User: The target is a tetratricopeptide repeat protein from Actinomycetes: MLLWPIRWRTPRAAIDLGDRLSSRGDLDGALRAFQRAMDSNDYHCRPGGAWWMANLLKRQGDRDAAQACYQRAIDSRHEAWAPRAATDLADMLIEQGHTAMACSYYQLAITYGDPANPDSIWARRAQERLDALLARPDD

The starting minibinder is: KKKKKKKRIKRLRKILKKLMKNTKKTLSLIIKEKSSSSSSSSSSSSSSSKKRLEILFELLLFNLENFQEIQKQIKELEKEIKE

Predicted starting complex, target first:
Amino acid sequence: MLLWPIRWRTPRAAIDLGDRLSSRGDLDGALRAFQRAMDSNDYHCRPGGAWWMANLLKRQGDRDAAQACYQRAIDSRHEAWAPRAATDLADMLIEQGHTAMACSYYQLAITYGDPANPDSIWARRAQERLDALLARPDD
Amino acid sequence: KKKKKKKRIKRLRKILKKLMKNTKKTLSLIIKEKSSSSSSSSSSSSSSSKKRLEILFELLLFNLENFQEIQKQIKELEKEIKE
């Protein structure tokens, strides 16, 4: 019970633990760790945990649960996690054939991106995908 | 707390400016698309032009709904600060 260092009990440590557990194949443990971050009051780790959980659920094929978690990160309007989650959700919607809805989430990623952050690659990727879809909407 | 709510309002106003910019861009694209595709009273539109307009109208609606929701949230926060 008390084998884990105290540093693993912070919201950031919960995300790091979830990532390690996921890499080891302990998916239930990873989900519990990400949930702890999502339940925290930390402005960064709450939406970050939501994104990590959504990403894991998507890998497991649970697209409905993944979408719900991506939406939590998006609803936070966090400068980094919201654009990333919106882009990932949009990519998932494209795979399902929901192109118009995907474009809406790509534009949301562009909107929520932090213009002061030159490394906001998710907003840039979303712009590229939106531009491509508008240029060739039949693909 | 009051300081936290003021910071949240500032973030939301920044998002509103981006939404307005995106809405204007989307409207411009709709107008441009309709101008180039509708050259006669019974013109036929290409499959691509029709789908592009569908996407642009969806983007417009999505932006307007978000704009309205964020304005509502700002008004609620401003009311709470006054109390």

All structures and binding effects here are computed, not measured.

In the first round, binder K18 and L19 both lie against target T111, and K18 hydrogen-bonds to the T111 and G113 backbone. Claim: K18T with L19T improves predicted binding. Agree or disagree?

Reply: Disagree; it is predicted to bind worse. T18 still touches T111 but loses the hydrogen bonds, and T19 only grazes it. Threonine is probably too short to replace these first-helix side chains. The starting design remains the template.

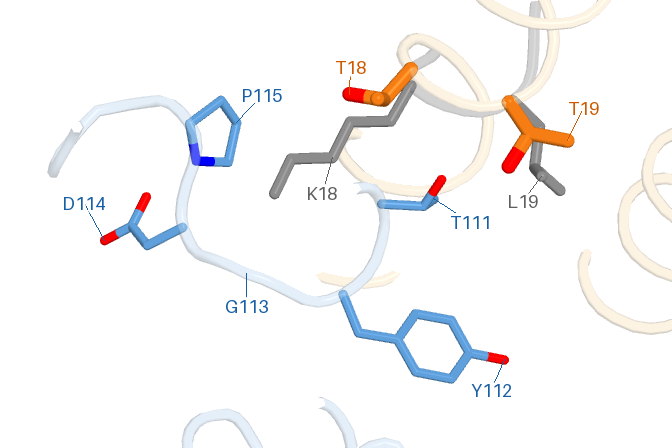
K18T and L19T near target T111 and G113, with old side chains gray, new ones orange and target residues blue. Throughout, dashed lines are the polar contacts of just the one model drawn; the discussion ignores those that don't recur across predictions.

User: In the binder's second helix, L59 rests on target C103, S104 and Q107, while Q73 hydrogen-bonds to target R77. Could L59S with Q73Y give a tighter hold?

Reply: No, the predicted hold is looser. S59 hydrogen-bonds to Q107 but gives up leucine's packing, and Y73 leans on R77 without the hydrogen bond. Lost nonpolar contact may outweigh the new polar one.

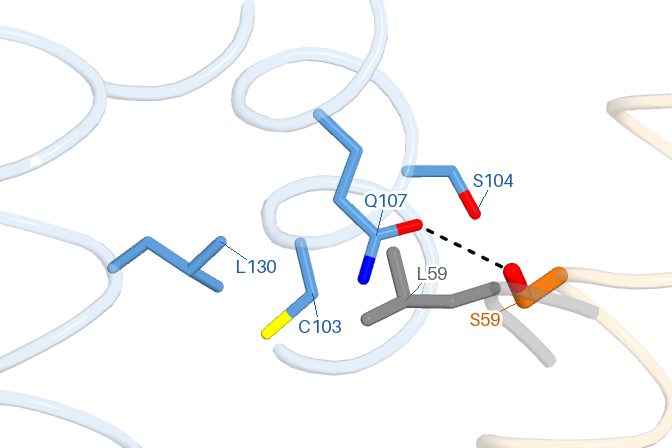
L59S beside target C103, S104 and Q107.

User: Binder L56 touches target L134, and L59 covers the C103 patch. Do L56A and L59F reduce the hold?

Reply: Yes, the predicted hold is greatly reduced. A56 has no lasting contact, and F59 keeps S104 and Q107 but loses C103. Alanine likely uncovers L134, while the rigid ring may fit poorly.

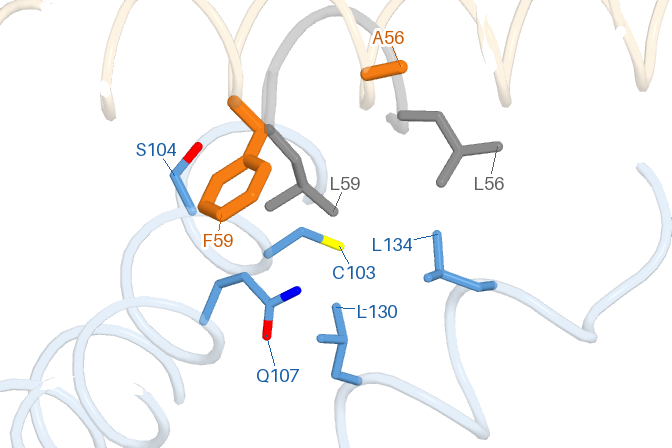
L56A and L59F near target C103, Q107 and L134.

User: I'm thinking about L59F with I55V. Binder I55 sits against target A100, C103 and L134. Worth it?

Reply: Probably not; binding is predicted to fall. F59 keeps leucine's partners this time, but the shorter V55 no longer reaches L134. Both phenylalanine variants thin the packing around L134, so the ring alone cannot be blamed.

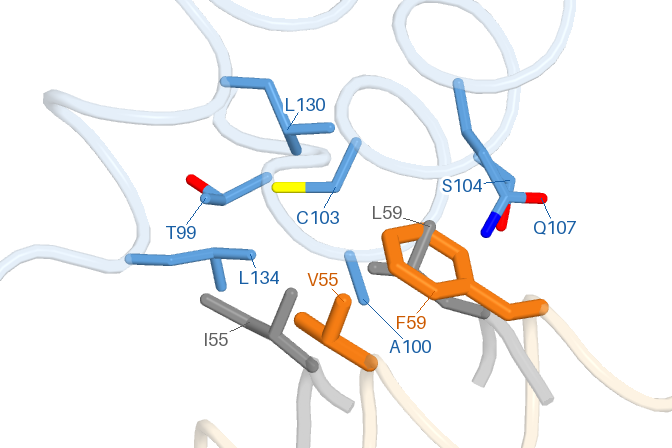
I55V and L59F near target A100, C103 and L134.

User: Binder F62 lies on target S104, Y105 and L108, and N66 just brushes L108. Would you expect F62M with N66H to help engagement?

Reply: Yes, it is predicted to help. M62 keeps the same partners, while H66 settles against L108 and hydrogen-bonds to target Y112. Histidine's ring offers both packing surface and polar atoms, and flexible methionine may accommodate it, though their contributions are not separated. This becomes the template.

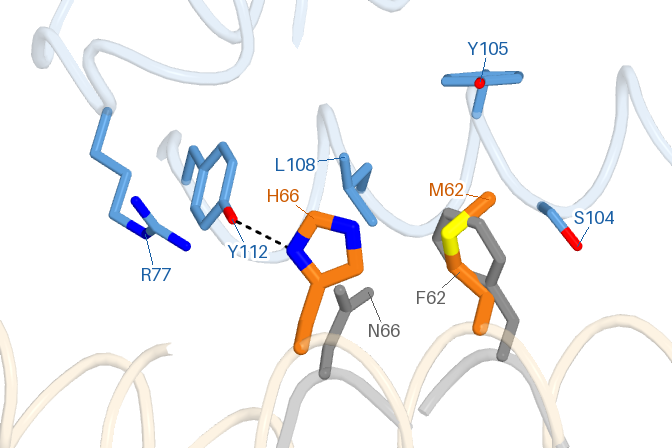
F62M and N66H beside target Y105, L108 and Y112.

User: Binder R11 touches target E79 and hydrogen-bonds to the R77 and Y112 backbone; binder K51 touches target P137. Should R11F and K51R go in?

Reply: No; they are predicted to undermine binding. F11 trades its hydrogen bonds for packing against Y112, keeping E79. R51 bonds to the target's L133 backbone, but neighboring binder S48 and R52 lose their hydrogen bonds to the target's tail, which may be the cost.

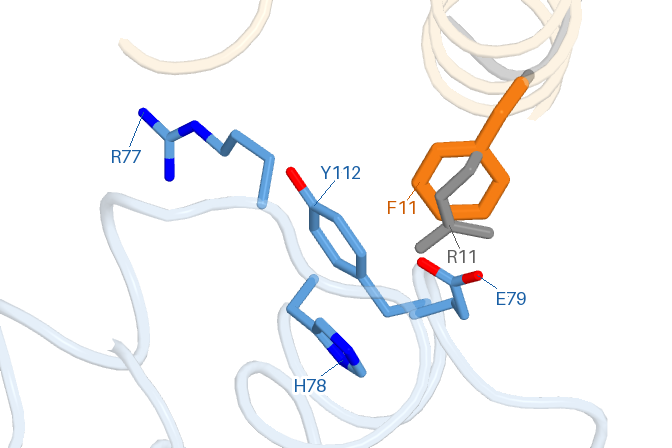
R11F beside target R77, E79 and Y112.

User: Binder R11 still bonds to the target backbone, and L59 still contacts C103, S104 and Q107. Claim: R11F with L59I beats the template in predicted binding. Agree or disagree?

Reply: Agree, it is predicted to bind better. I59 keeps those partners and adds target L130, suggesting that its branched shape fits this patch. F11 again meets E79 and Y112, while binder R8 gains hydrogen bonds to target Y43 and the R77 backbone. R11F's effect evidently depends on its companion. Both mutations join the template.

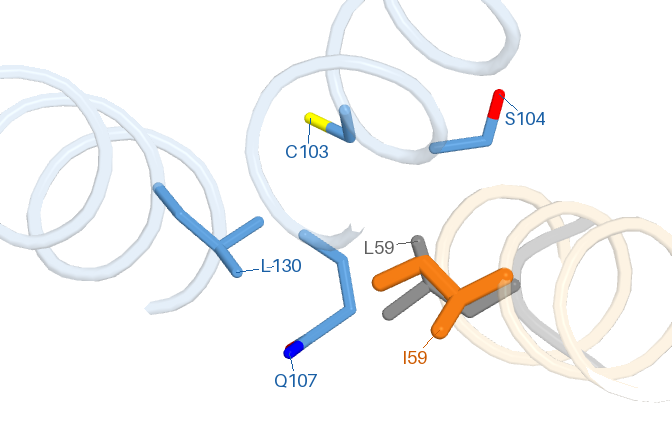
L59I beside target C103, S104, Q107 and L130.

User: Binder K14 forms a salt bridge with target D114, and S48 touches target P137 and hydrogen-bonds to D138. Could K14N with S48Y tighten the hold?

Reply: No, the predicted hold stays similar. N14 loses contact, Y48 keeps only P137, and binder K51 loses its D138 salt bridge. These loop interactions may be worth little because water competes for them. The template stays.

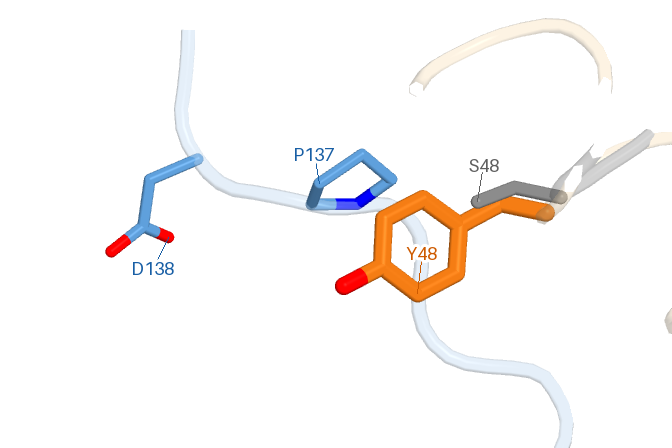
S48Y beside target P137 and D138.

User: Binder L19 touches target T111. Binder R52 lies along target L134 and P137, hydrogen-bonding to the L134 and A135 backbone. Do L19F and R52Y weaken the hold?

Reply: Yes, the model has it weakening. F19 spreads onto target L108 and Y112, but binder K18 loses its T111 hydrogen bond, and Y52 retains only L134. More aromatic contact apparently fails to repay the losses.

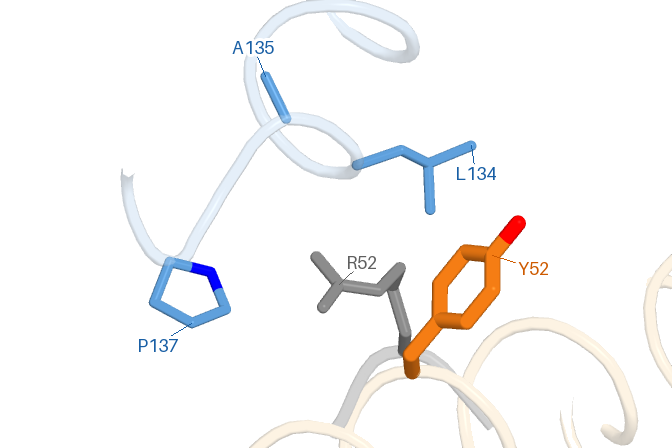
R52Y beside target L134, A135 and P137.

User: What about S47Y with I55F? Binder S47 skims target D138, and I55 nestles among A100, C103 and L134. Worth it?

Reply: Probably not; a drop in binding is predicted. Y47 finds no stable partner. F55 adds target T99, but binder K51 and R52 lose contacts with the tail, so the bulkier ring may crowd this end of the interface.

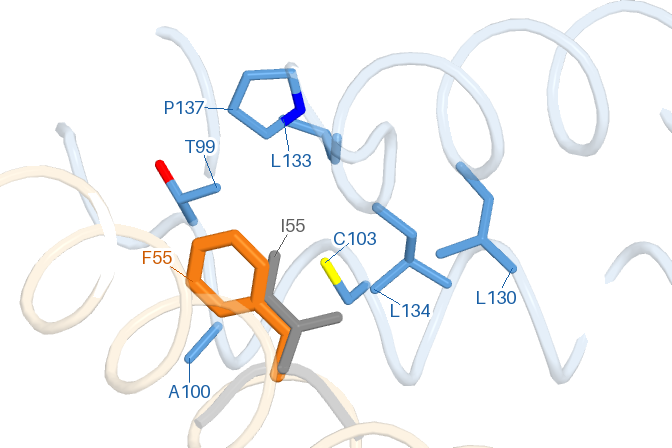
I55F near target T99, A100, C103 and L134.

User: Binder K51 touches target P137 and pairs with D138, while R52 bonds to the nearby backbone. Would you expect K51M with R52A to help?

Reply: No, it is expected to hinder engagement. M51 touches target T99 and P137 but cannot form a salt bridge, and A52 loses contact entirely. Stripping both the charges and position 52's reach probably loosens the grip on the tail.

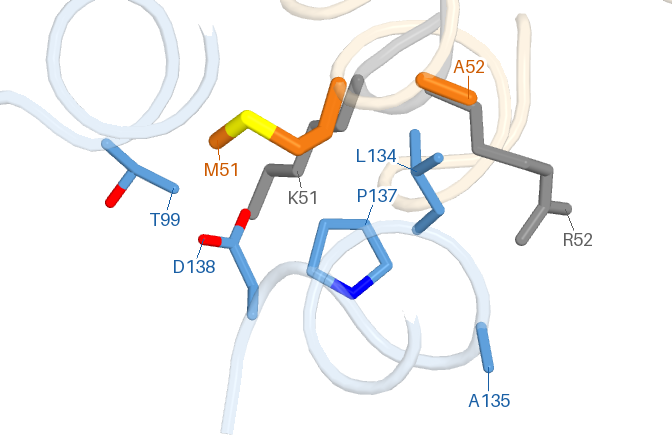
K51M and R52A near target L134, P137 and D138.

User: Binder S36 has no regular partner, and R52 holds the L134 and A135 backbone. Should S36R and R52Y go in?

Reply: They are optional; predicted binding is about unchanged, so the template stays. R36 sits near the like-charged target R136, but Y52 contacts both L134 and R136, and binder E33 forms a salt bridge with R136. These gains may offset the lost bonds, so arginine at 52 seems replaceable in some settings.

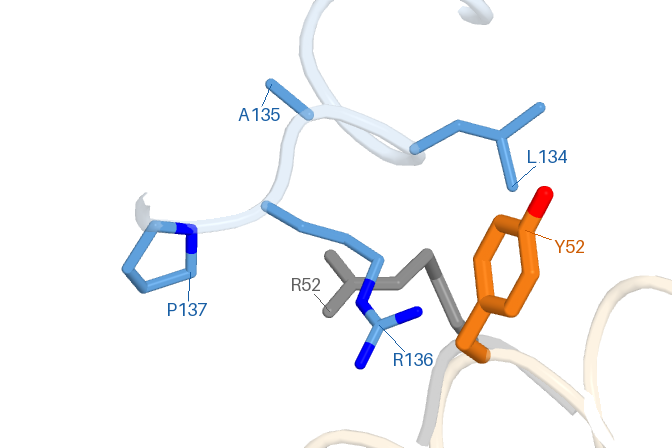
R52Y beside target L134 and R136.

User: Binder K14 pairs with target D114, and I55 contacts A100, C103 and L134. Claim: K14S with I55Q improves predicted binding. Agree or disagree?

Reply: Disagree; the prediction is worse. S14 loses the salt bridge, while Q55 keeps isoleucine's partners. Since losing that bridge was tolerated earlier, the likelier problem is a polar amide in a nonpolar patch.

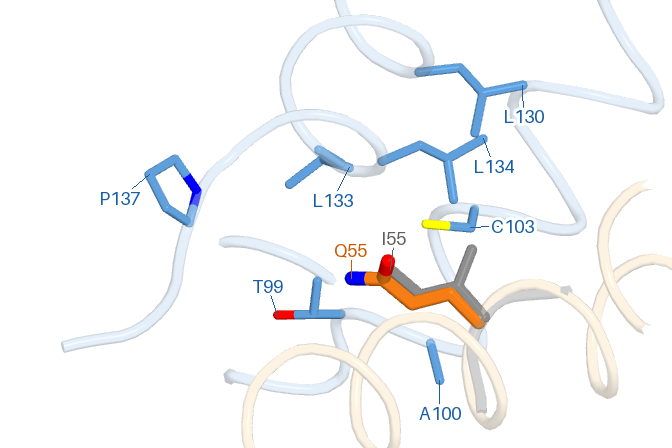
I55Q near target A100, C103 and L134.

User: Binder I15 rests on target T111 and Y112, and N22 touches Q107 and hydrogen-bonds to T111. Could I15L with N22A give a firmer hold?

Reply: No, the computed hold is much the same. L15 keeps both partners, while A22 hardly reaches its own. Binder H66 loses Y112, but new binder contacts with target R77 and D75 may compensate. Neither mutation is kept.

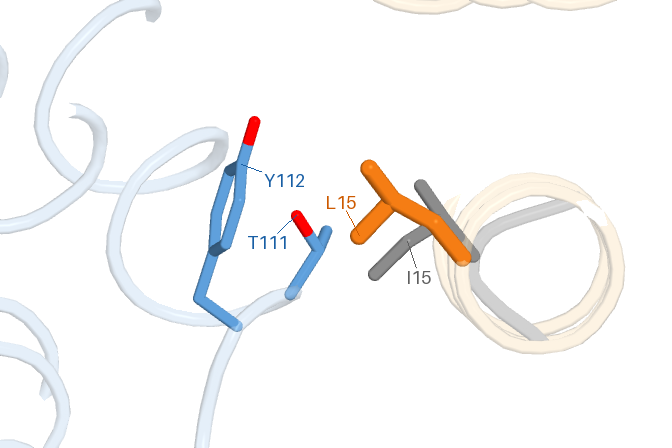
I15L beside target T111 and Y112.

User: Binder I59 spans target C103, S104, Q107 and L130, and N63 only grazes Q107. Do I59L and N63Q reduce the hold?

Reply: Yes, a large loss is predicted. Q63 gains contact with Q107, but L59 loses L130, and binder K18 and L19 lose interactions with target T111. This supports isoleucine at 59, although the longer Q63 may also disturb the fit.

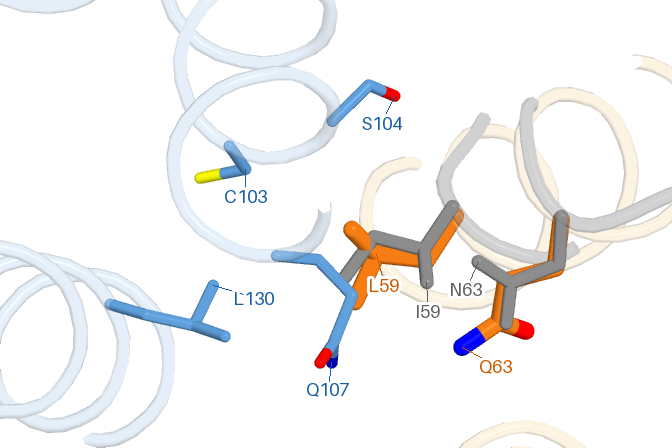
I59L and N63Q near target C103, Q107 and L130.

User: I'm considering F11H with I70V. Binder F11 lies against target E79 and Y112, and I70 brushes Y112. Worth it?

Reply: Not for binding; little change is expected. H11 keeps E79 and exchanges Y112 packing for a hydrogen bond to the target's R77 backbone, while V70 touches R77. This loop seems to accept polar or nonpolar partners. The template stands.

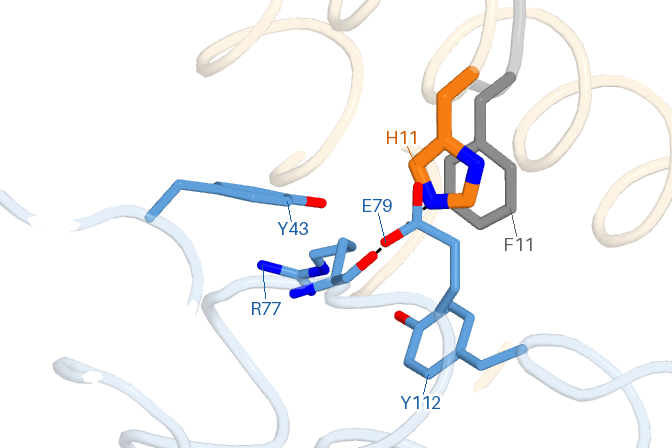
F11H near target R77, E79 and Y112.

User: Binder I15 contacts target T111 and Y112, and E58 lies against A100 and M101. Would you expect I15M with E58W to help?

Reply: No, it should hinder engagement, according to the prediction. Both keep their partners, but binder I59 loses target C103 and S104, and H66 loses L108. Bulky tryptophan may wedge the second helix away.

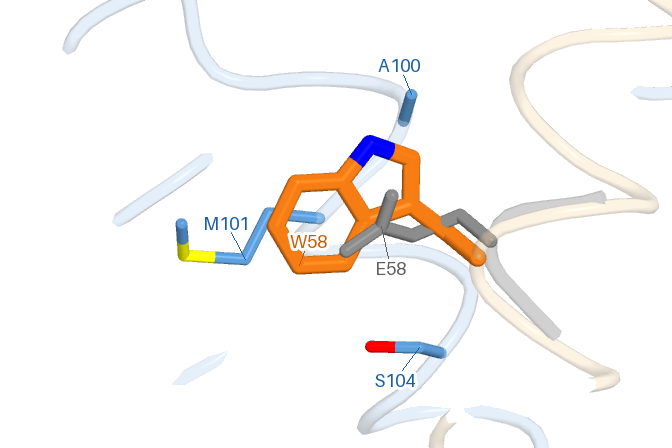
E58W beside target A100, M101 and S104.

User: Which design comes out best, and what does this target want?

Reply: The best predicted binder carries R11F, L59I, F62M and N66H: KKKKKKKRIKFLRKILKKLMKNTKKTLSLIIKEKSSSSSSSSSSSSSSSKKRLEILFEILLMNLEHFQEIQKQIKELEKEIKE

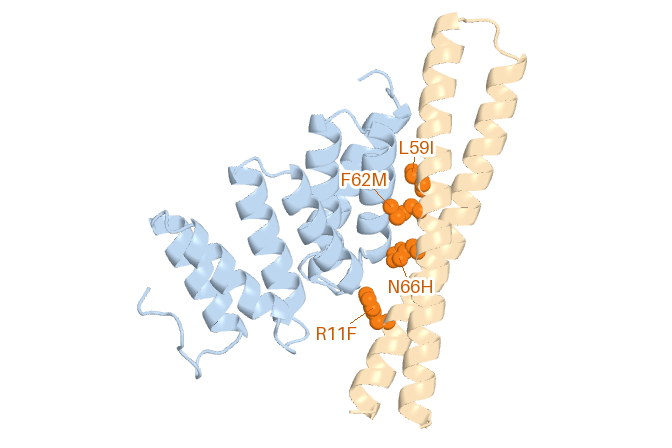
The final complex, with the target pale blue, the binder pale orange and side chains changed from the start as orange spheres.

The predictions favor a snug, mostly nonpolar face on the binder's second helix: isoleucine at 55 against target A100, C103 and L134, leucine at 56 against L134, and isoleucine at 59 reaching L130. Methionine at 62 and histidine at 66 extend that face toward target Y105, L108 and Y112.

On the first helix, they favor an aliphatic residue at 15, lysine at 18 and leucine at 19 around target T111, with phenylalanine or histidine at 11. Binder K51 and R52 suit the target's tail, while positions 14, 22 and 48 look more forgiving.

They argue against shrinking the core side chains, making 55 or 59 polar, or placing bulky rings at 55, 58 or 59. Because the mutations come in pairs, each single-position preference remains an inference.